# Side-chain changes in a minibinder against spermidine N(1)-acetyltransferase

The site considered here on bacterial spermidine N(1)-acetyltransferase poses a mixed chemical problem. Hydrophobic side chains lie among acidic residues and glycine-containing loops, so a binder must cover nonpolar surface without leaving polar groups deprived of both water and a partner.

The target sequence is: MAYGWEGSKTRLVPLDKERHLDNALVWLNDPEVTEWVLIGDFPLTRLAEEKFFDRVMGGDEREVAFAIESLEGEHIGFSGIHRIDFRHGTAMTGTIIGSKDHWGKGLGTDAARTRAQYAFDVLGLRLLMSSVLDGNERSLRMQLAVGYVEIGRIPQRFWKRGAYRDEILTCLTREAFLRES

The starting design, a helical minibinder of 75 residues, is: MESFKEFEKEAKEYLEEHGGEYSYWKVMMMLHKFLYKEMVEVRDDKEKMREVIEQYKELRERIREIAEELREKES

This is the structural model for those sequences.
Amino acid sequence: MAYGWEGSKTRLVPLDKERHLDNALVWLNDPEVTEWVLIGDFPLTRLAEEKFFDRVMGGDEREVAFAIESLEGEHIGFSGIHRIDFRHGTAMTGTIIGSKDHWGKGLGTDAARTRAQYAFDVLGLRLLMSSVLDGNERSLRMQLAVGYVEIGRIPQRFWKRGAYRDEILTCLTREAFLRES
Amino acid sequence: MESFKEFEKEAKEYLEEHGGEYSYWKVMMMLHKFLYKEMVEVRDDKEKMREVIEQYKELRERIREIAEELREKES
Repeated sequence: MAYGWEGSKTRLVPLDKERHLDNALVWLNDPEVTEWVLIGDFPLTRLAEEKFFDRVMGGDEREVAFAIESLEGEHIGFSGIHRIDFRHGTAMTGTIIGSKDHWGKGLGTDAARTRAQYAFDVLGLRLLMSSVLDGNERSLRMQLAVGYVEIGRIPQRFWKRGAYRDEILTCLTREAFLRES
Repeated sequence: MESFKEFEKEAKEYLEEHGGEYSYWKVMMMLHKFLYKEMVEVRDDKEKMREVIEQYKELRERIREIAEELREKES
């Protein structure tokens, strides 16, 4: 594998402001892209996003974020591992495909699977956790396809799209991931 | 830029000085941070990226072995 994190349809690469920042600003301020996530309810400034890029690019003890690129090199989204806890071997995870032309083609699933490989193989974690707002069918399907399982719901935890929405909690163990591959 | 060999030297010294399970987790946090910085440095070079990943995996194993050895000496 060329970068060690190349999937069948996507490649995870380190953040690069020149390649990835402008798209982040476009996508994370686009209400269609952020329809079912908490990011994007308020305008995201260039300064705020630059600070995030600088922090992650300089290395962070508890967070990794990758840009998702097609195998041809087109920037299509982001995938991340946050709240990393080496003592317990756990982290939270998330994936967003910002390029609408690439929706519905399995790219998010491929990127999330590739990120799981990084988390388990490179970081040595044992349990990944994630959440999905109820109504975000695309994200839930993606997580299930990777091997995440629903473990519970927090009723009406978040306000989004004019209503309080359940938070669907999911997880993926290293053992389950290895059985699915 | 720091090399994986320099990181290993500092990690070993830290583990010998402080010992314990907590020191190992701290080293793992620093190693993860170090890895990402190295990936940023070589992000446009496919072969160098592969080399960074392999060096990281080897170093992670050596650090684990060092920590195990030190724990056995304490018992």

The binder meets the target through its second and third helices and the loop between them. Every structure and binding outcome here comes from prediction, not measurement. Each round alters the template, meaning the best design so far.

## Tyrosine 36 to methionine, methionine 39 to leucine, methionine 49 to phenylalanine

These three changes in the binder are predicted to weaken binding greatly, and the starting design remains the template. On the second helix, Tyr36 lies against the target's Pro14, Val56, Met57 and Val64 and hydrogen-bonds to the backbone of Leu15 and Ala65. Methionine keeps only the Val64 contact. Leu39 loses the target's Phe66, and Phe49, on the third helix, loses its Tyr3. Removing the tyrosine's ring and hydroxyl is a plausible cause, although all three positions surrender contacts.

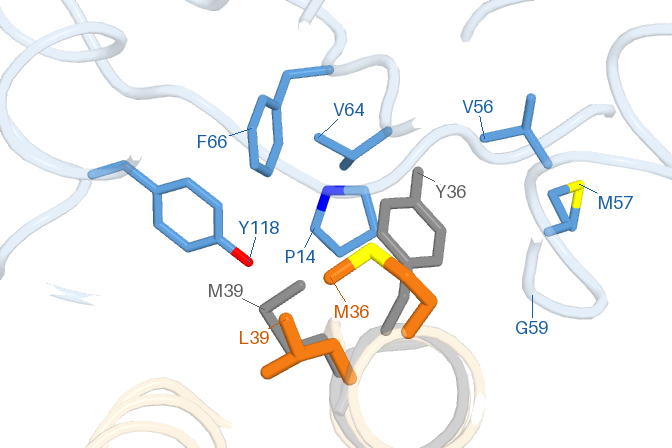
Tyrosine 36 to methionine and methionine 39 to leucine, old side chains gray and new orange, with target residues including Pro14, Val64 and Phe66 in blue. Here and below, any dashes link polar atoms that lie close in one sampled model; the text counts only contacts that most of the models share.

## Histidine 32 to asparagine

In terms of predicted binding, histidine 32 to asparagine makes the binder superior to the template, and it is carried forward. The second-helix histidine hydrogen-bonds to the backbone of the target's Asp60 and touches Glu61, Val64, Phe86 and Leu123. Asparagine retains only the Phe86 packing but bonds to the backbone of both Asp60 and Glu61. A compact amide may suit this loop better than a ring does.

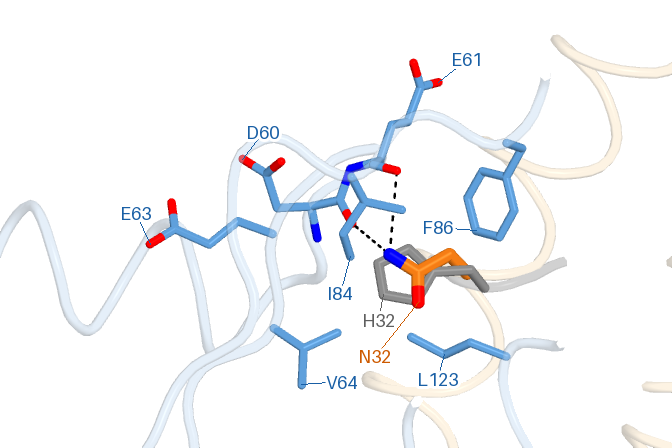
Histidine 32 to asparagine, beside the target's Asp60, Glu61 and Phe86.

## Methionine 28 to leucine, tyrosine 56 to phenylalanine, lysine 57 to arginine

The prediction flags this combination as probably tighter than the template, which it replaces. Leu28, on the second helix, still meets the target's Phe86, and Phe56, on the third, still meets its Val122. Arg57 gives up the lysine's salt bridge to the target's Asp121. The contacts do not explain the gain, and no single change can be credited.

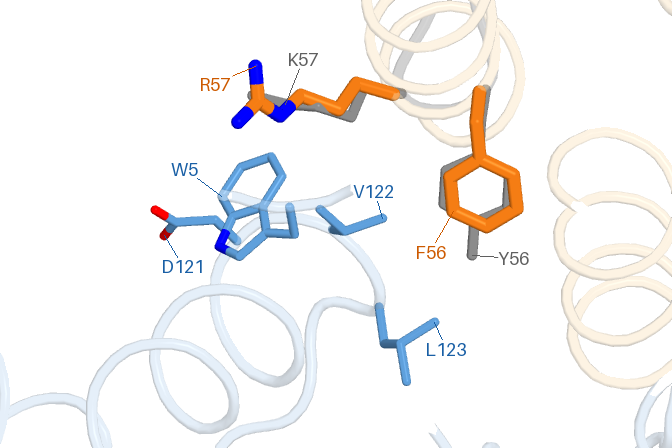
Tyrosine 56 to phenylalanine and lysine 57 to arginine, near the target's Asp121 and Val122.

## Aspartate 44 to serine, phenylalanine 56 to leucine, arginine 60 to methionine

Together these changes sharply weaken modelled binding and are discarded. On the third helix, Arg60 hydrogen-bonds to the backbone of the target's Val122 and Leu123, whereas methionine has no side-chain donor and only grazes them. Leu56 keeps the Val122 contact, and the binder's loop residue 44 has little contact to lose, so the missing hydrogen bonds are the likeliest explanation.

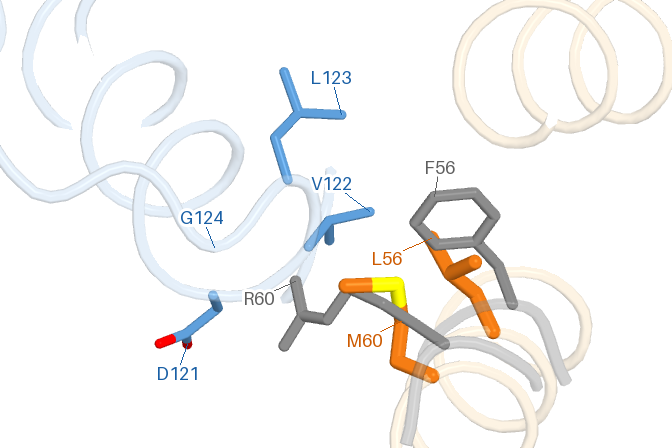
Arginine 60 to methionine and phenylalanine 56 to leucine, near the target's Val122 and Leu123.

## Leucine 35 to alanine

Leucine 35 to alanine is expected to make the binder superior to the template, and it is retained. This second-helix position loses its contact with the target's Tyr118. Elsewhere, the binder's Tyr36, Ile53 and Arg57 gain contacts with Gly59, Val122 and Asp121 respectively, although Tyr36 leaves Phe66. The smaller side chain may let the helices settle more favorably against the target.

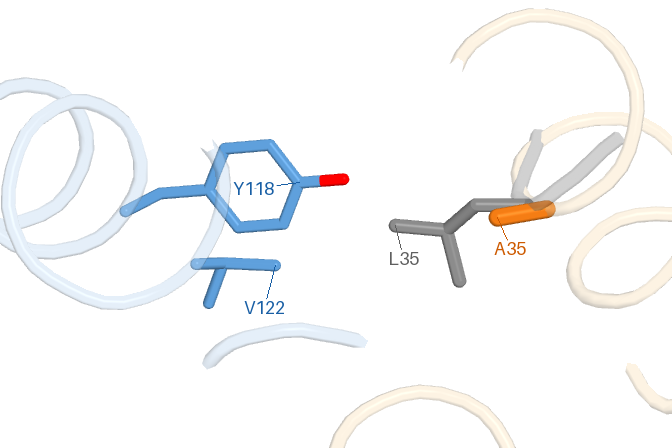
Leucine 35 to alanine, with the target's Tyr118 and Val122.

## Tryptophan 25 to glutamate, aspartate 45 to serine, lysine 46 to aspartate

This set is flagged as probably far looser in the prediction, and the template stands. On the second helix, Glu25 keeps the tryptophan's contacts with the target's Phe86 and Arg87 and pairs with Arg62, but approaches the like-charged Asp85. On the third, Asp46 exchanges packing against the target's Tyr3 for a salt bridge to Arg11, while Ser45 in the loop makes no lasting contact. New salt bridges evidently do not guarantee improvement.

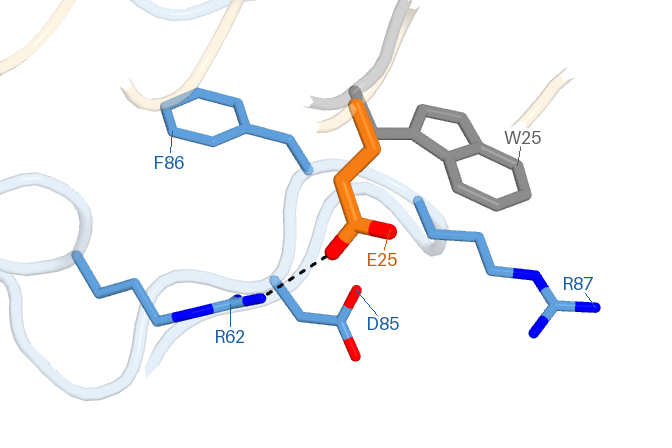
Tryptophan 25 to glutamate, among the target's Arg62, Asp85, Phe86 and Arg87.

## Methionine 29 to arginine, methionine 30 to alanine, tyrosine 36 to tryptophan

These second-helix changes greatly weaken computed binding and are not kept. Trp36 bonds to the backbone of the target's Val56 but loses the tyrosine's bonds to Leu15 and Ala65. Arg29 gains a salt bridge to the target's Glu61 while sitting near the positive Arg62, and Ala30 removes only a marginal contact. Lost hydrogen bonds and charge repulsion could both contribute.

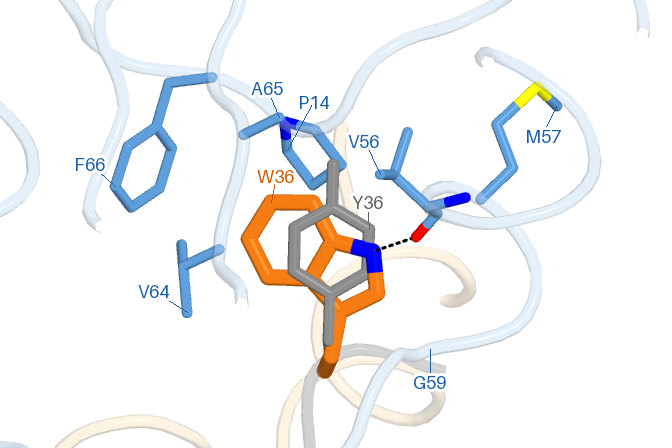
Tyrosine 36 to tryptophan, with the target's Pro14, Val56, Ala65 and Phe66.

## Asparagine 32 to threonine, tyrosine 36 to methionine, arginine 43 to glycine

For binding the target, this trio is predicted to be far inferior to the template, which stays. It removes the hydrogen-bonding side chains of Asn32 and Tyr36, along with the salt bridge from the binder's loop residue Arg43 to the target's Asp16. The variant cannot be placed reliably, so its new contacts are unknown.

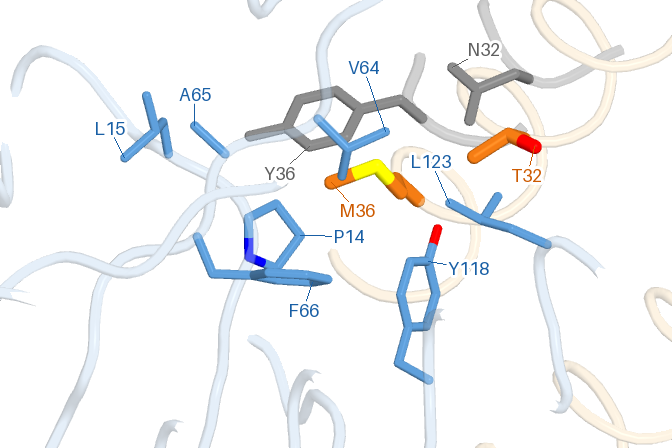
Tyrosine 36 to methionine and asparagine 32 to threonine, with the target's Pro14, Val64 and Phe66.

## Lysine 37 to tyrosine

The prediction marks lysine 37 to tyrosine as probably much looser, and it is dropped. The lysine, on the second helix, rests against the target's Gly58, and the variant has no dependable bound arrangement. A rigid ring may be hard to accommodate so near the target's backbone.

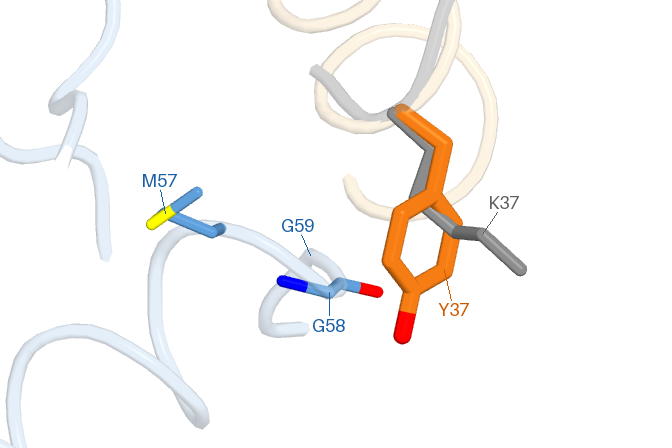
Lysine 37 to tyrosine, overlaid on the template's pose beside the target's Met57, Gly58 and Gly59.

## Methionine 29 to leucine

Methionine 29 to leucine leaves predicted binding about as it is, so the template is unchanged. Both side chains lie against the target's Glu61, Arg62 and Phe86, suggesting that nonpolar bulk of this size suffices without the sulfur.

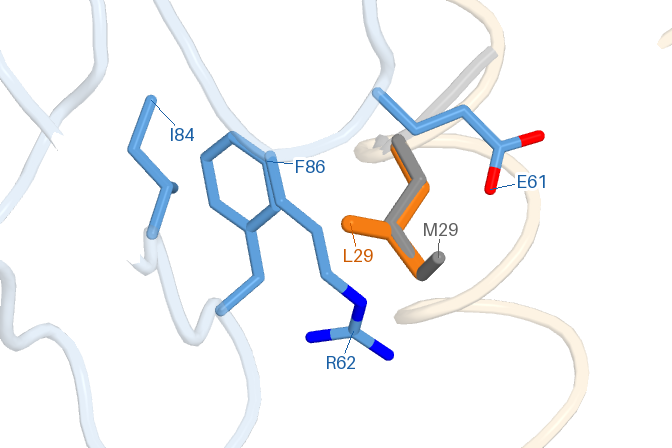
Methionine 29 to leucine, with the target's Glu61, Arg62 and Phe86.

## Tryptophan 25 to glutamate

Alone, tryptophan 25 to glutamate is expected to put the binder on par with the template, and it is not adopted. Contacts with the target's Phe86 and Arg87 persist, while the proximity of Asp85 and the loss of the binder's Asn32 bond to Glu61 appear tolerable. The earlier loss involving Glu25 therefore probably reflects the changes at binder positions 45 and 46, or the combination.

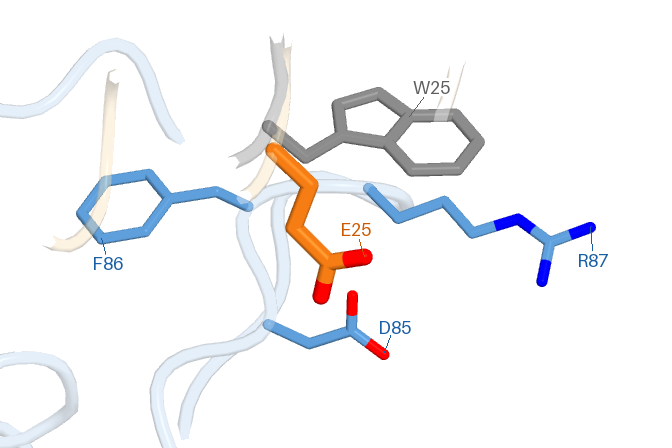
Tryptophan 25 to glutamate, beside the target's Asp85, Phe86 and Arg87.

## Phenylalanine 56 to tyrosine

Phenylalanine 56 to tyrosine is probably indistinguishable from the template in computed binding, and phenylalanine stays. Either ring covers the target's Val122 and Leu123, although the binder's Asn32 again loses its bond to Glu61. This reversal suggests that removing the hydroxyl contributes little to the gain in the third round.

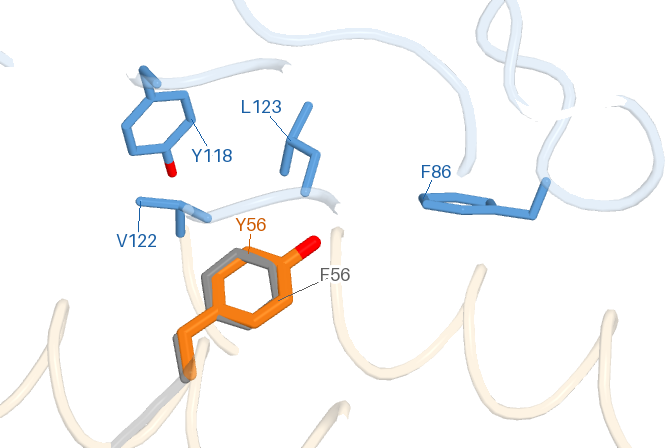
Phenylalanine 56 to tyrosine, near the target's Val122 and Leu123.

## Tyrosine 36 to phenylalanine, arginine 43 to methionine, isoleucine 53 to arginine

These changes are predicted to weaken binding severely and are set aside. They remove the Tyr36 hydroxyl and the charge that pairs with the target's Asp16, and introduce a charge where the third helix's Ile53 meets the target's nonpolar Trp5 and Val122. Each could be costly, but no trustworthy pose emerges to distinguish them.

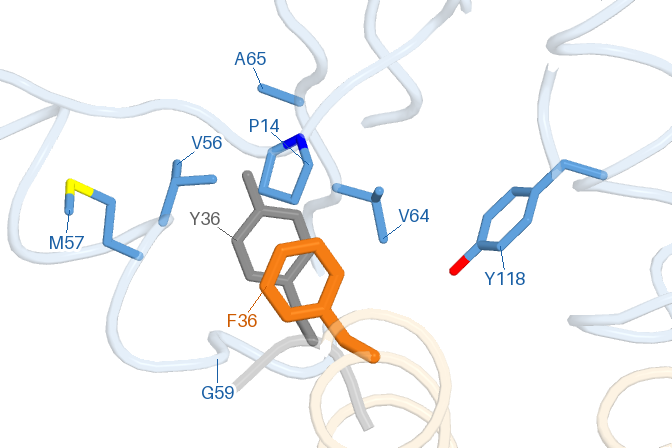
Tyrosine 36 to phenylalanine, with the target's Pro14, Val64 and Ala65.

## Lysine 37 to glutamine

In terms of modelled binding, lysine 37 to glutamine leaves the binder level with the template, which keeps its lysine. Glutamine preserves the contact with the target's Gly58 and adds a backbone hydrogen bond there without evident benefit. Given the tyrosine result, flexibility seems to matter more here than charge.

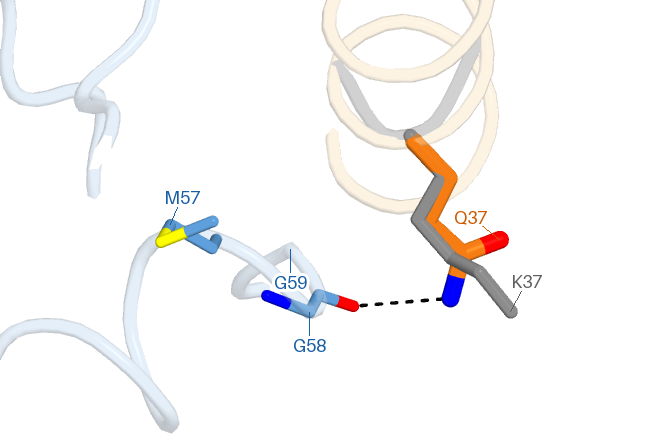
Lysine 37 to glutamine, beside the target's Met57, Gly58 and Gly59.

## Asparagine 32 to methionine, lysine 33 to arginine, lysine 37 to tyrosine

The prediction flags this group as probably far looser, and it is rejected. In the template, these positions line the target's stretch from Gly58 to Glu61; the variant has no reliable placement. Methionine cannot reproduce the asparagine's hydrogen bonds, but Tyr37 alone already produces a large loss, so the other two changes cannot be judged.

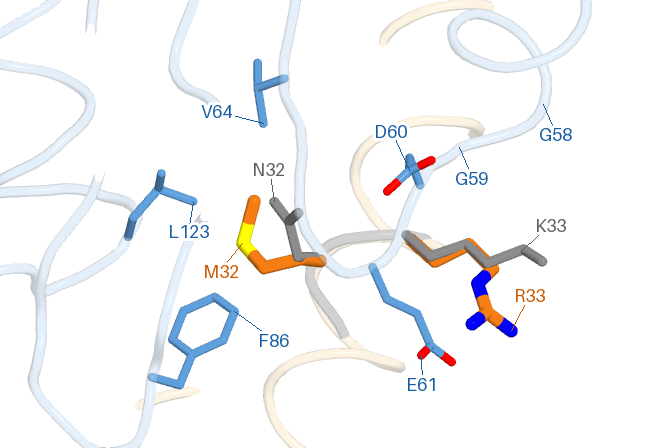
Asparagine 32 to methionine and lysine 33 to arginine, overlaid on the template's pose near the target's Gly59, Asp60 and Glu61.

## Lysine 46 to arginine

Lysine 46 to arginine leaves computed binding essentially unchanged and is not carried forward. The side chain moves from the target's Tyr3 to Trp5 and Arg11, where new packing may be offset by repulsion between the arginines.

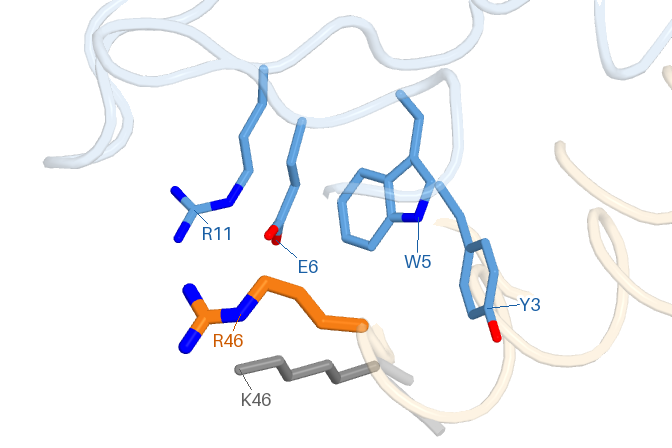
Lysine 46 to arginine, with the target's Tyr3, Trp5 and Arg11.

## Tyrosine 36 to tryptophan

By itself, tyrosine 36 to tryptophan is expected to make the binder far inferior to the template, so tyrosine remains. The indole packs broadly against the target's Pro14, Gly59, Val64, Ala65 and Phe66, but leaves Met57 and trades the backbone bonds to Leu15 and Ala65 for one to Val56. The pocket appears to favor the shape and hydroxyl placement of tyrosine over greater aromatic area.

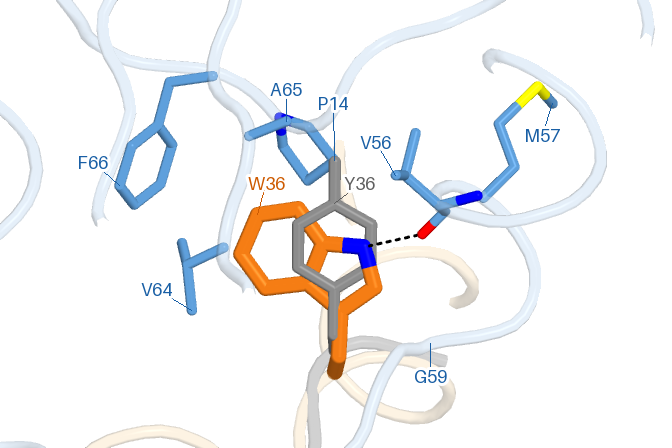
Tyrosine 36 to tryptophan, among the target's Pro14, Val56, Met57 and Ala65.

## Leucine 28 to tyrosine, arginine 43 to tryptophan, lysine 46 to valine

This variant is flagged as probably much looser in the prediction, and the template holds. Tyr28 and Val46 keep their respective target partners, Phe86 and Tyr3. Trp43 finds a nonpolar patch including the target's Trp5, Pro14 and Phe66 and bonds to the Leu12 backbone, but forfeits the arginine's Asp16 salt bridge and main-chain bond to Tyr3. The binder's Lys26 also loses its salt bridge to Glu61. These polar losses may outweigh the added packing.

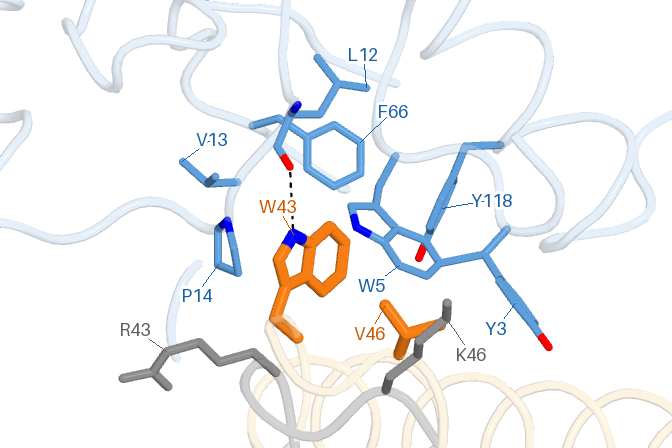
Arginine 43 to tryptophan and lysine 46 to valine, with the template overlaid on the new pose near the target's Tyr3, Trp5 and Pro14.

## The resulting design

The best design combines histidine 32 to asparagine, methionine 28 to leucine, tyrosine 56 to phenylalanine, lysine 57 to arginine and leucine 35 to alanine. It is predicted to bind far better than the starting design, with a confidently modelled interface.

Its sequence is: MESFKEFEKEAKEYLEEHGGEYSYWKVLMMLNKFAYKEMVEVRDDKEKMREVIEQFRELRERIREIAEELREKES

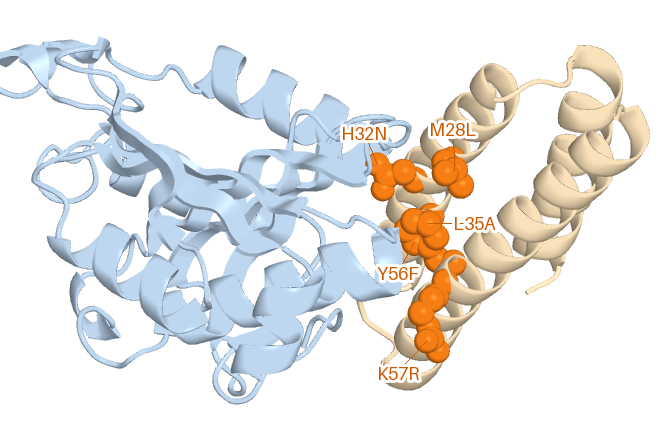
The whole final complex, target pale blue and binder pale orange, with side chains that differ from the start as orange spheres.

The predictions favor a binder that satisfies the target's exposed backbone while covering the nonpolar surface beside it. On the second helix, the clearest preferences are tyrosine at 36, a compact amide at 32 and a small residue at 35. Position 37 accepts flexible lysine or glutamine, 29 accepts methionine or leucine, and 25 tolerates tryptophan or glutamate. On the third helix, either phenylalanine or tyrosine serves at 56.

Less directly, since the evidence comes from combined changes, the predictions favor arginine at binder position 43 facing the target's Asp16, arginine at 60 facing the backbone around Val122, and a nonpolar residue at 53. They disfavor tryptophan at 36, tyrosine at 37, and combinations that give up established polar contacts, even where new packing or salt bridges appear in exchange.